Side-chain replacements in a minibinder against a DUF4426 protein

The target is a DUF4426 domain-containing protein from Idiomarinaceae.

Target sequence: MNILKGLALTVICAGTMLLSTSTSAQETGQEQVQGGQYQNFGNWQVHYSAFPSTMLQPEVATRYNIRRSNARGLVNISVLDTAREDNPAQRVAIQGYALNSLGQRINLQFRRFVEEPAIYYISEVGHDNDDRLRFFITITQGDRNEELRFTHTFYR

Starting binder sequence: MIVEYEFEIPVGKGVLVFLLPRLEELKSRSNKSVRFRIRVEKEGNNYIVNVTIEYEEEIDEELREYIEDVLRILFQFAGSVRIRRRR

Computed backbone of the complex, before any changes:
């Protein structure tokens, strides 16, 4: 089930409910919504997302040597340094695993991709249909060690 | 009705390569019932992705679900989203 309850969009506006459930009104509405998933660890802004491998077009999946499958998801991570101008992406070491709804451990293997100015990390993760996965990811750079945890449900 | 989405995506985040082909596919699905306009610009340290959806008529369930899927993915990748609706 989508946490947005049938809306494709997250709407966070105190006045939106008062305006109408009808979108045919003449009124101009503007909303700003916090997107994306990221967590701050001091000066690190760690962006993370999980999505089905079938979201990739076949050509893109082939180029990245990713198998498209209804039983395979992708986890994408980027680390940005907010203490420096232009929040440059960081080279880091990433390790982790997921636990499925049965408590089974699924090890993650992150590959690094560098497309200046971007640096991002992708791991495949196997899943069953409608499986709620809990991710436990450790990000290190030198002596620095940060733990990212999040949950994602893959639907087929 | 016209709905305009503006997604801000940090340039250091490497998601745009995954999104562009899906955005091109969405644009190609414009028809008499719905038109799509898409712009991608770099502003400072962000890519600004503008998706405009102009609804002329009711669209079928499959196309509606496809639009929702693409938007959901964009929401996952963006740092912030601005939404504007007008007649």
């Amino acid at each position: 089930m989508n946490i947005l309850k049938g809306l494709a969009l997250t709407v966070i506006c105190a006045g939106t409910m008062l305006l109408s459930t009808s979108t045919s009104a003449q009124e101009t509405g503007q909303e700003q919504v916090q997107g994306g998933q990221y967590q701050n660890f001091g000066n690190w802004q760690v962006h993370y997302s999980a999505f089905p491998s079938t979201m990739l077009q076949p050509e893109v999946a082939t180029r990245y040597n990713i198998r498209r499958s209804n039983a395979r998801g992708l986890v994408n991570i980027s680390v940005l340094d907010t203490a420096r101008e232009d929040n440059p992406a960081q080279r880091v070491a990433i390790q982790g695993y997921a636990l499925n709804s049965l408590g089974q451990r699924i090890n993650l293997q992150f590959r690094r991709f560098v497309e200046e100015p971007a640096i991002y990390y992708i791991s495949e993760v196997g899943h069953d249909n409608d499986d709620r996965l809990r991710f436990f990811i450790t990000i290190t750079q030198g002596d620095r060690n940060e733990e990212l945890r999040f949950t994602h449900t893959f639907y087929r | 009705m016209i709905v305009e989405y503006e997604f801000e995506i940090p340039v250091g985040k490497g998601v745009l390569v995954f999104l562009l082909p899906r955005l091109e596919e969405l644009k190609s699905r414009s028809n008499k019932s719905v038109r799509f306009r898409i712009r991608v610009e770099k502003e400072g340290n962000n890519y600004i992705v503008n998706v405009t959806i102009e609804y002329e008529e009711e669209i079928d369930e499959e196309l509606r679900e496809y639009i929702e899927d693409v938007l959901r993915i964009l929401f996952q990748f963006a740092g912030s989203v601005r939404i504007r609706r007008r007649r």

All structures and effects on binding here come from predicted complexes, not from measurements.

Step 1 is V15I, in helix 1, where the binder's Val15 only grazes target Asn76. The design ranks about the same as the start, which remains the current lead. The binder shifts, and Ile15 finds no lasting partner for its extra carbon.

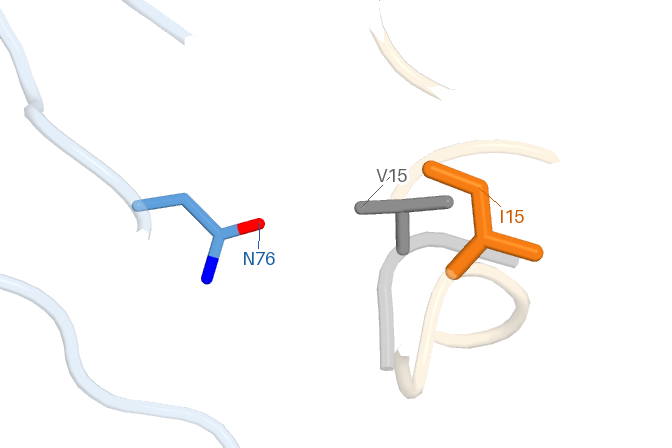
V15I beside target Asn76, with the old side chain gray, the new one orange and the target blue. In every panel, a dashed line is a polar contact in that particular model; the text goes by what most predictions agree on, which may be fewer bonds.

Step 2 is F18I. The binder's Phe18, in helix 1, lies against a hydrophobic patch of target Phe51, Leu56, Val60, Tyr64, Tyr120 and Ile122. The ranking hardly moves, and the replacement is dropped. Ile18 reaches only target Leu56, suggesting that the ring is dispensable despite its reach.

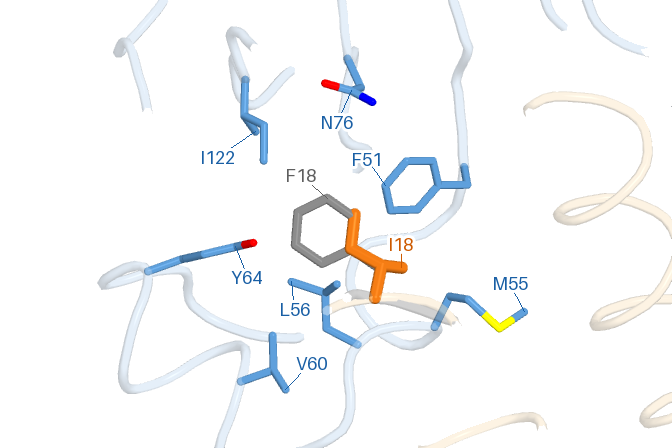
F18I among target Phe51, Leu56, Val60 and Tyr64.

Step 3, G79L, alters a strand 4 glycine whose backbone hydrogen-bonds to target Gly35. It ranks level with the current lead and is not kept. Leu79 retains the bond and meets target Tyr38 in a shifted pose, apparently for no net gain.

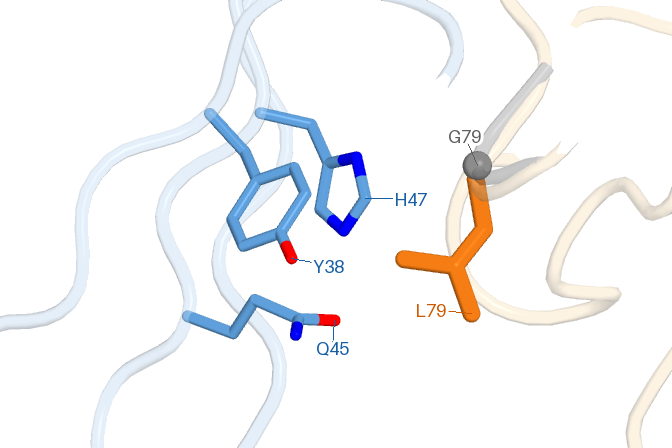
G79L near target Tyr38, Gln45 and His47.

Step 4, G12L, alters a loop glycine whose backbone bonds to that of target Ile119. This design ranks far worse. No reliable complex is predicted, perhaps because the loop needs glycine's small size or backbone freedom.

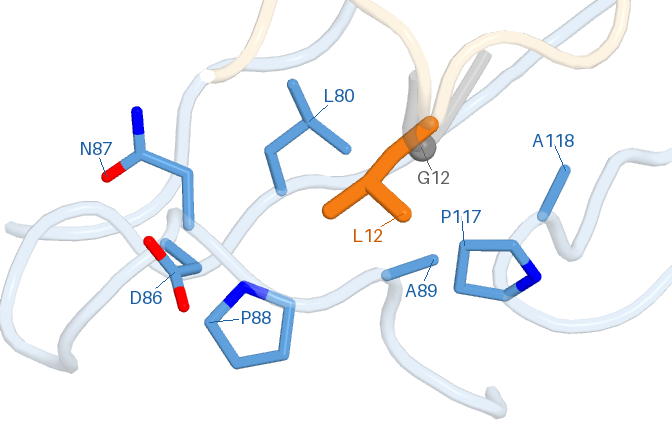
G12L near target Leu80, Ala89 and Pro117.

Step 5 is Y5D, at a strand 1 tyrosine with no persistent target contact. The variant ranks worse. Asp5 has no partner either, but the binder moves, and its Pro10 and Val11 leave target Leu80 and Pro117. Aspartate suits strands poorly, so the effect may pass through the binder's fold.

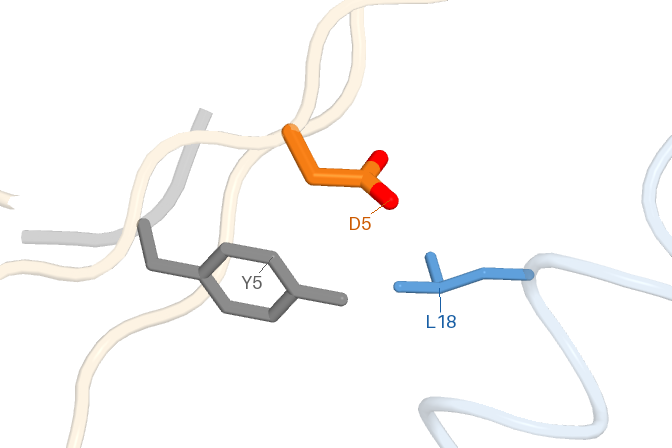
Y5D with target Leu18, the old binder overlaid on the new pose.

Step 6 is V81D, in strand 4, where the valine's backbone pairs with target Val33. With the ranking essentially unchanged, valine stays. Asp81 merely brushes target Glu31, but the shifted binder's Gly14 gains bonds to target Asn76 and Ser78, which may compensate.

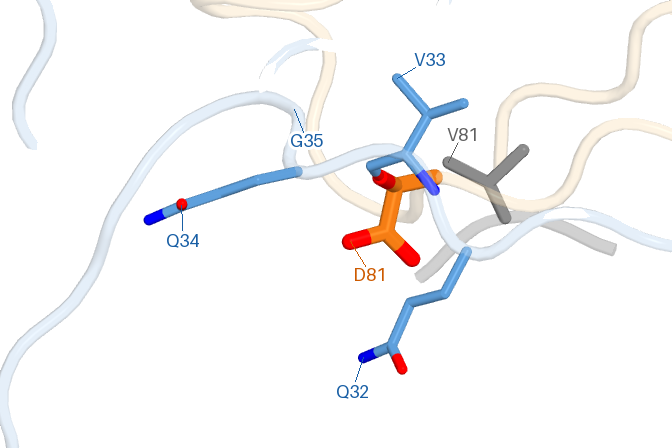
V81D alongside target Gln32 through Gly35.

Step 7 is Q76M/I83K. Binder Gln76, in helix 2, bonds to the backbone of target Ala50, and binder Ile83, in strand 4, pairs with target Glu31. The design ties with the current lead and is set aside. Met76 rests on target Ser49 and Phe51, possibly trading a bond for packing, while Lys83 keeps the pairing and leans on target Glu31.

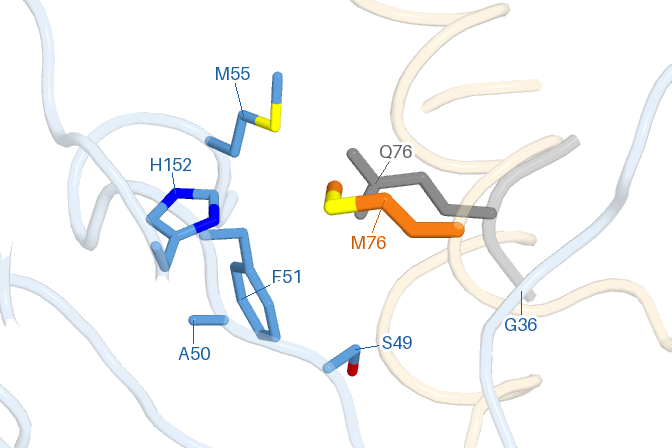
Q76M near target Ser49, Ala50 and Phe51.

Step 8 is E68Y/R87V. Binder Glu68, in helix 2, touches target Ala8, and the binder's terminal Arg87 skims target Ala25 and Gln26. It ranks much the same, so neither replacement is kept. Tyr68 has no stable partner and Val87 only skims target Gln26 and Glu27, so both positions seem peripheral.

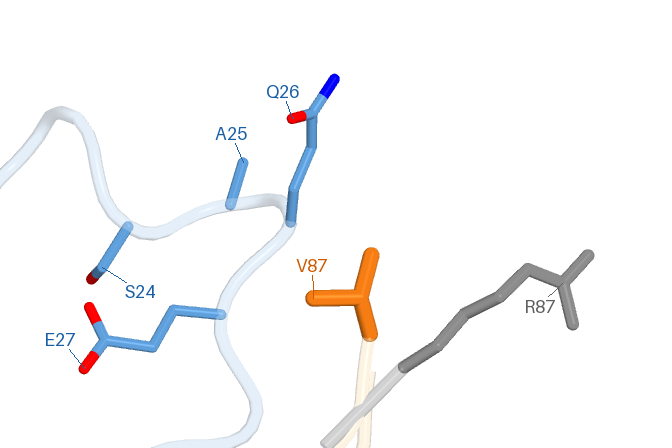
R87V beside target Ser24 through Glu27.

Step 9 is A78L, in the loop before strand 4, where the alanine's backbone bonds to target Gly36. The result ranks far worse. The binder cannot be placed with confidence, possibly because this turn lacks room for leucine.

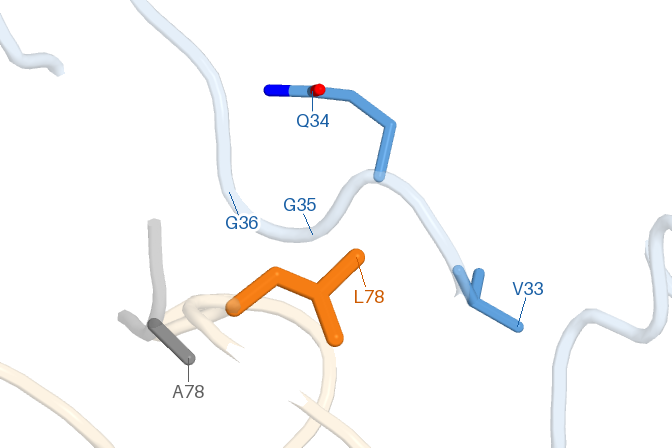
A78L overlaid on the earlier pose, beside target Val33 through Gly36.

Step 10, G79A, returns to the strand 4 glycine paired with target Gly35. It ranks better and becomes the current lead. The strand pairing slides: binder Ala79 now bonds to target Gly36, displacing binder Phe75 and Ala78, and binder Val81 pairs with target Gln34. Binder Arg82 gains a salt bridge to target Glu31. Since leucine brought no gain, a small side chain may be what favors this new register.

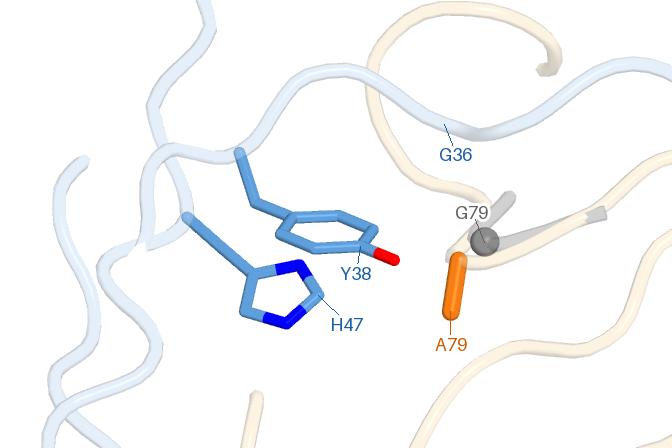
G79A near target Gly36, Tyr38 and His47.

Step 11 is K13I/V15I. In the current lead, loop residue Lys13 touches target His47 and Ser78, with a backbone bond to the latter, and Val15 touches target Asn76. The pair ranks better, and both are carried forward. Ile13 contacts target His47, Ser78 and Leu80, while Ile15 reaches target Phe51. Added hydrophobic packing is the likely reason. V15I alone did nothing in the starting design and K13I is untested alone, so the credit stays shared.

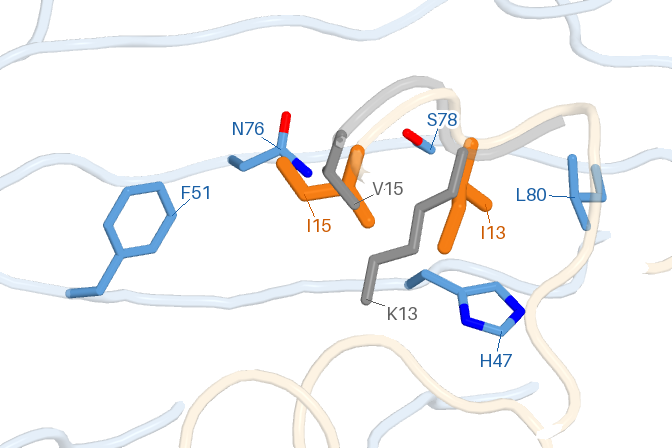
K13I/V15I with target His47, Phe51, Asn76, Ser78 and Leu80.

Step 12 is F75R/Q76E, in helix 2. Binder Phe75 lies on target Gln34, while binder Gln76 touches target Gln37 and Ser49 and bonds to target Ala50. Together they rank worse. Arg75 and Glu76 make backbone bonds to target Gly36 and Gln37, but strand 4 slips to its old register and loses its salt bridge, which may explain the decline.

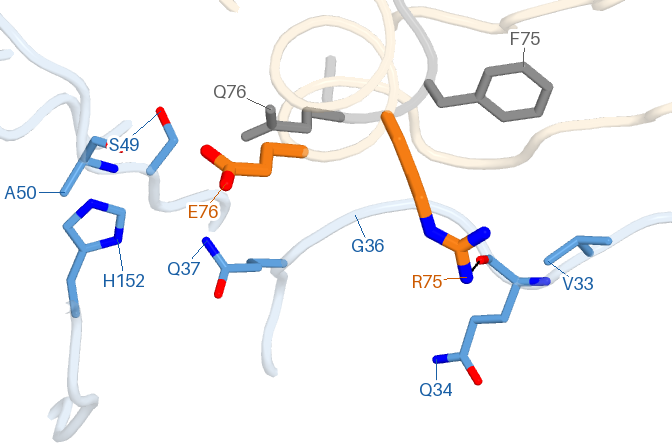
F75R/Q76E near target Gln34, Gly36, Gln37 and Ala50.

Step 13, G12P/A79S, changes the binder residues whose backbones bond to target Ile119 and Gly36, respectively. It ranks far worse, with no dependable pose. Proline lacks an amide hydrogen and restricts the backbone, making it a plausible cause, though serine's share is unknown.

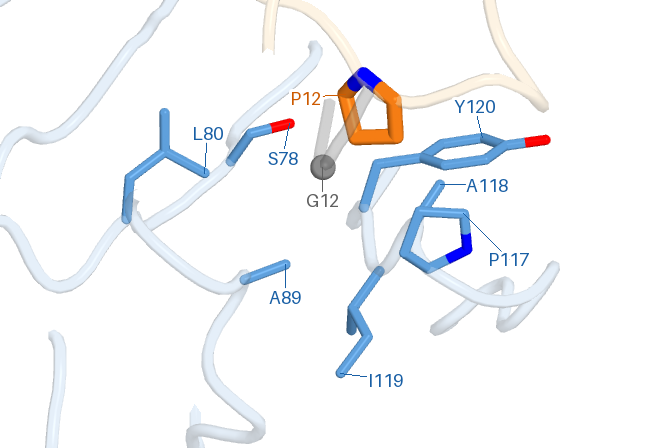
G12P near target Pro117, Ala118, Ile119 and Tyr120.

Step 14, G12P/Q76E, changes the loop glycine bonded to target Ile119 and the helix glutamine bonded to target Ala50. This combination also ranks far worse. The predicted complex is too uncertain for its contacts to explain why.

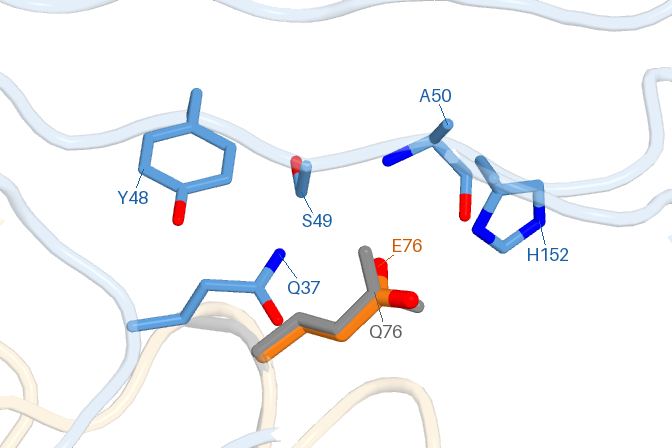
Q76E overlaid on the earlier pose, near target Gln37, Ser49 and Ala50.

Step 15 is Q76E alone, at the glutamine touching target Gln37, Ser49 and Ala50. It ranks worse, though less severely, implying that proline added to the preceding loss. Glu76 bonds to target Gln37 but no longer to target Ala50, and the new strand pairing goes. Glutamate cannot donate a hydrogen bond to a backbone carbonyl, but neither can the methionine tolerated in step 7, so charge is the likelier problem.

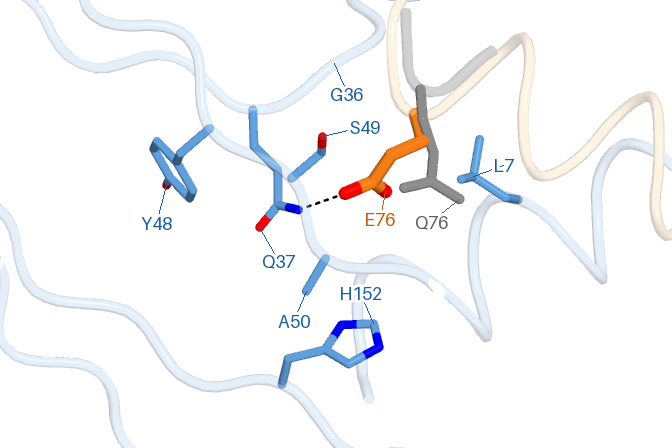
Q76E with target Gly36, Gln37, Ser49 and Ala50.

Step 16 is F18L, in helix 1, where the ring now touches target Leu56, Tyr64, Tyr120 and Ile122. Ranking better, this design takes over as the current lead. Leu18 sits against target Val60 and Tyr64, and binder Ile15 gains target Tyr120 and Ile122. Leucine may leave room for that neighbor. F18I brought no gain earlier, which could reflect its different branching or the absence of Ile15.

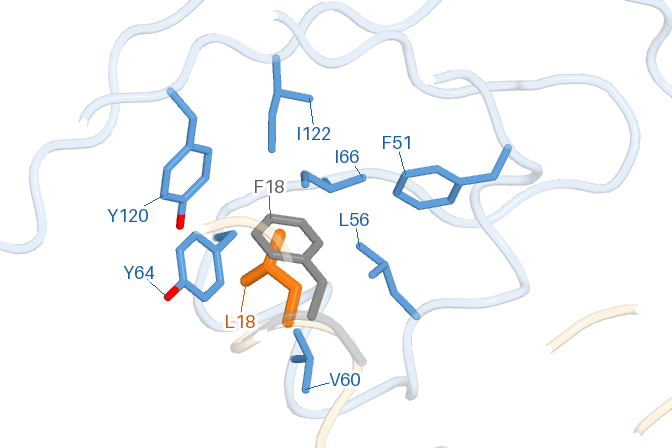
F18L among target Leu56, Val60, Tyr64, Tyr120 and Ile122.

Step 17 is R22Y. Binder Arg22, in helix 1, bonds to the backbones of target Thr54 and Met55 and touches target Met55 and Gln57, close to the like charge of target Arg68. The replacement ranks far worse. Tyr22 bonds to the backbones of target Met55 and Leu56, but the pose moves: binder Ile15 leaves target Phe51, Asn76 and Ile122, and the old strand register returns. Arginine's long reach and hydrogen bonds probably anchor the pose despite the nearby charge.

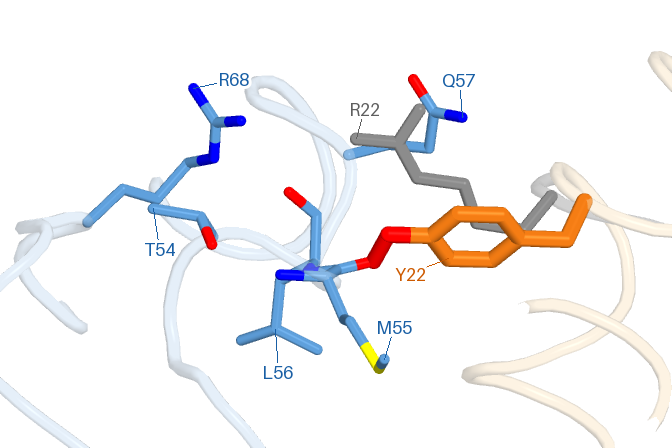
R22Y near target Thr54, Met55, Leu56, Gln57 and Arg68.

The best design is that of step 16, carrying K13I/V15I/F18L/G79A. It ranks far better than the start, and its interface is predicted with confidence.

Final binder sequence: MIVEYEFEIPVGIGILVLLLPRLEELKSRSNKSVRFRIRVEKEGNNYIVNVTIEYEEEIDEELREYIEDVLRILFQFAASVRIRRRR

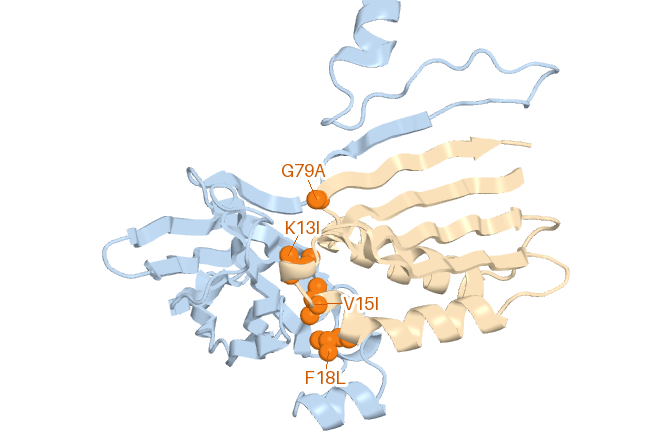
The final complex, with the target pale blue, the binder pale orange and the changed side chains as orange spheres.

Against this target, the predictions favor backbone pairing combined with well-fitted aliphatic side chains. Binder positions 79, 81, 83 and 85 pair along target Gly36 to Gln30, with a small alanine preferred at 79 and binder Arg82 bridging to target Glu31. Isoleucines at binder positions 13 and 15 and leucine at 18 cover target Leu80, Phe51, Tyr120, Ile122, Val60 and Tyr64. The predictions also favor keeping binder Gly12 against target Ile119, and binder Arg22 and the uncharged Gln76 as hydrogen-bond donors to the target backbone. In the binder, they disfavor leucine and probably proline at 12, a bulky leucine at 78, tyrosine at 22, and acidic residues at 76 or at 5, even though position 5 lies outside the interface.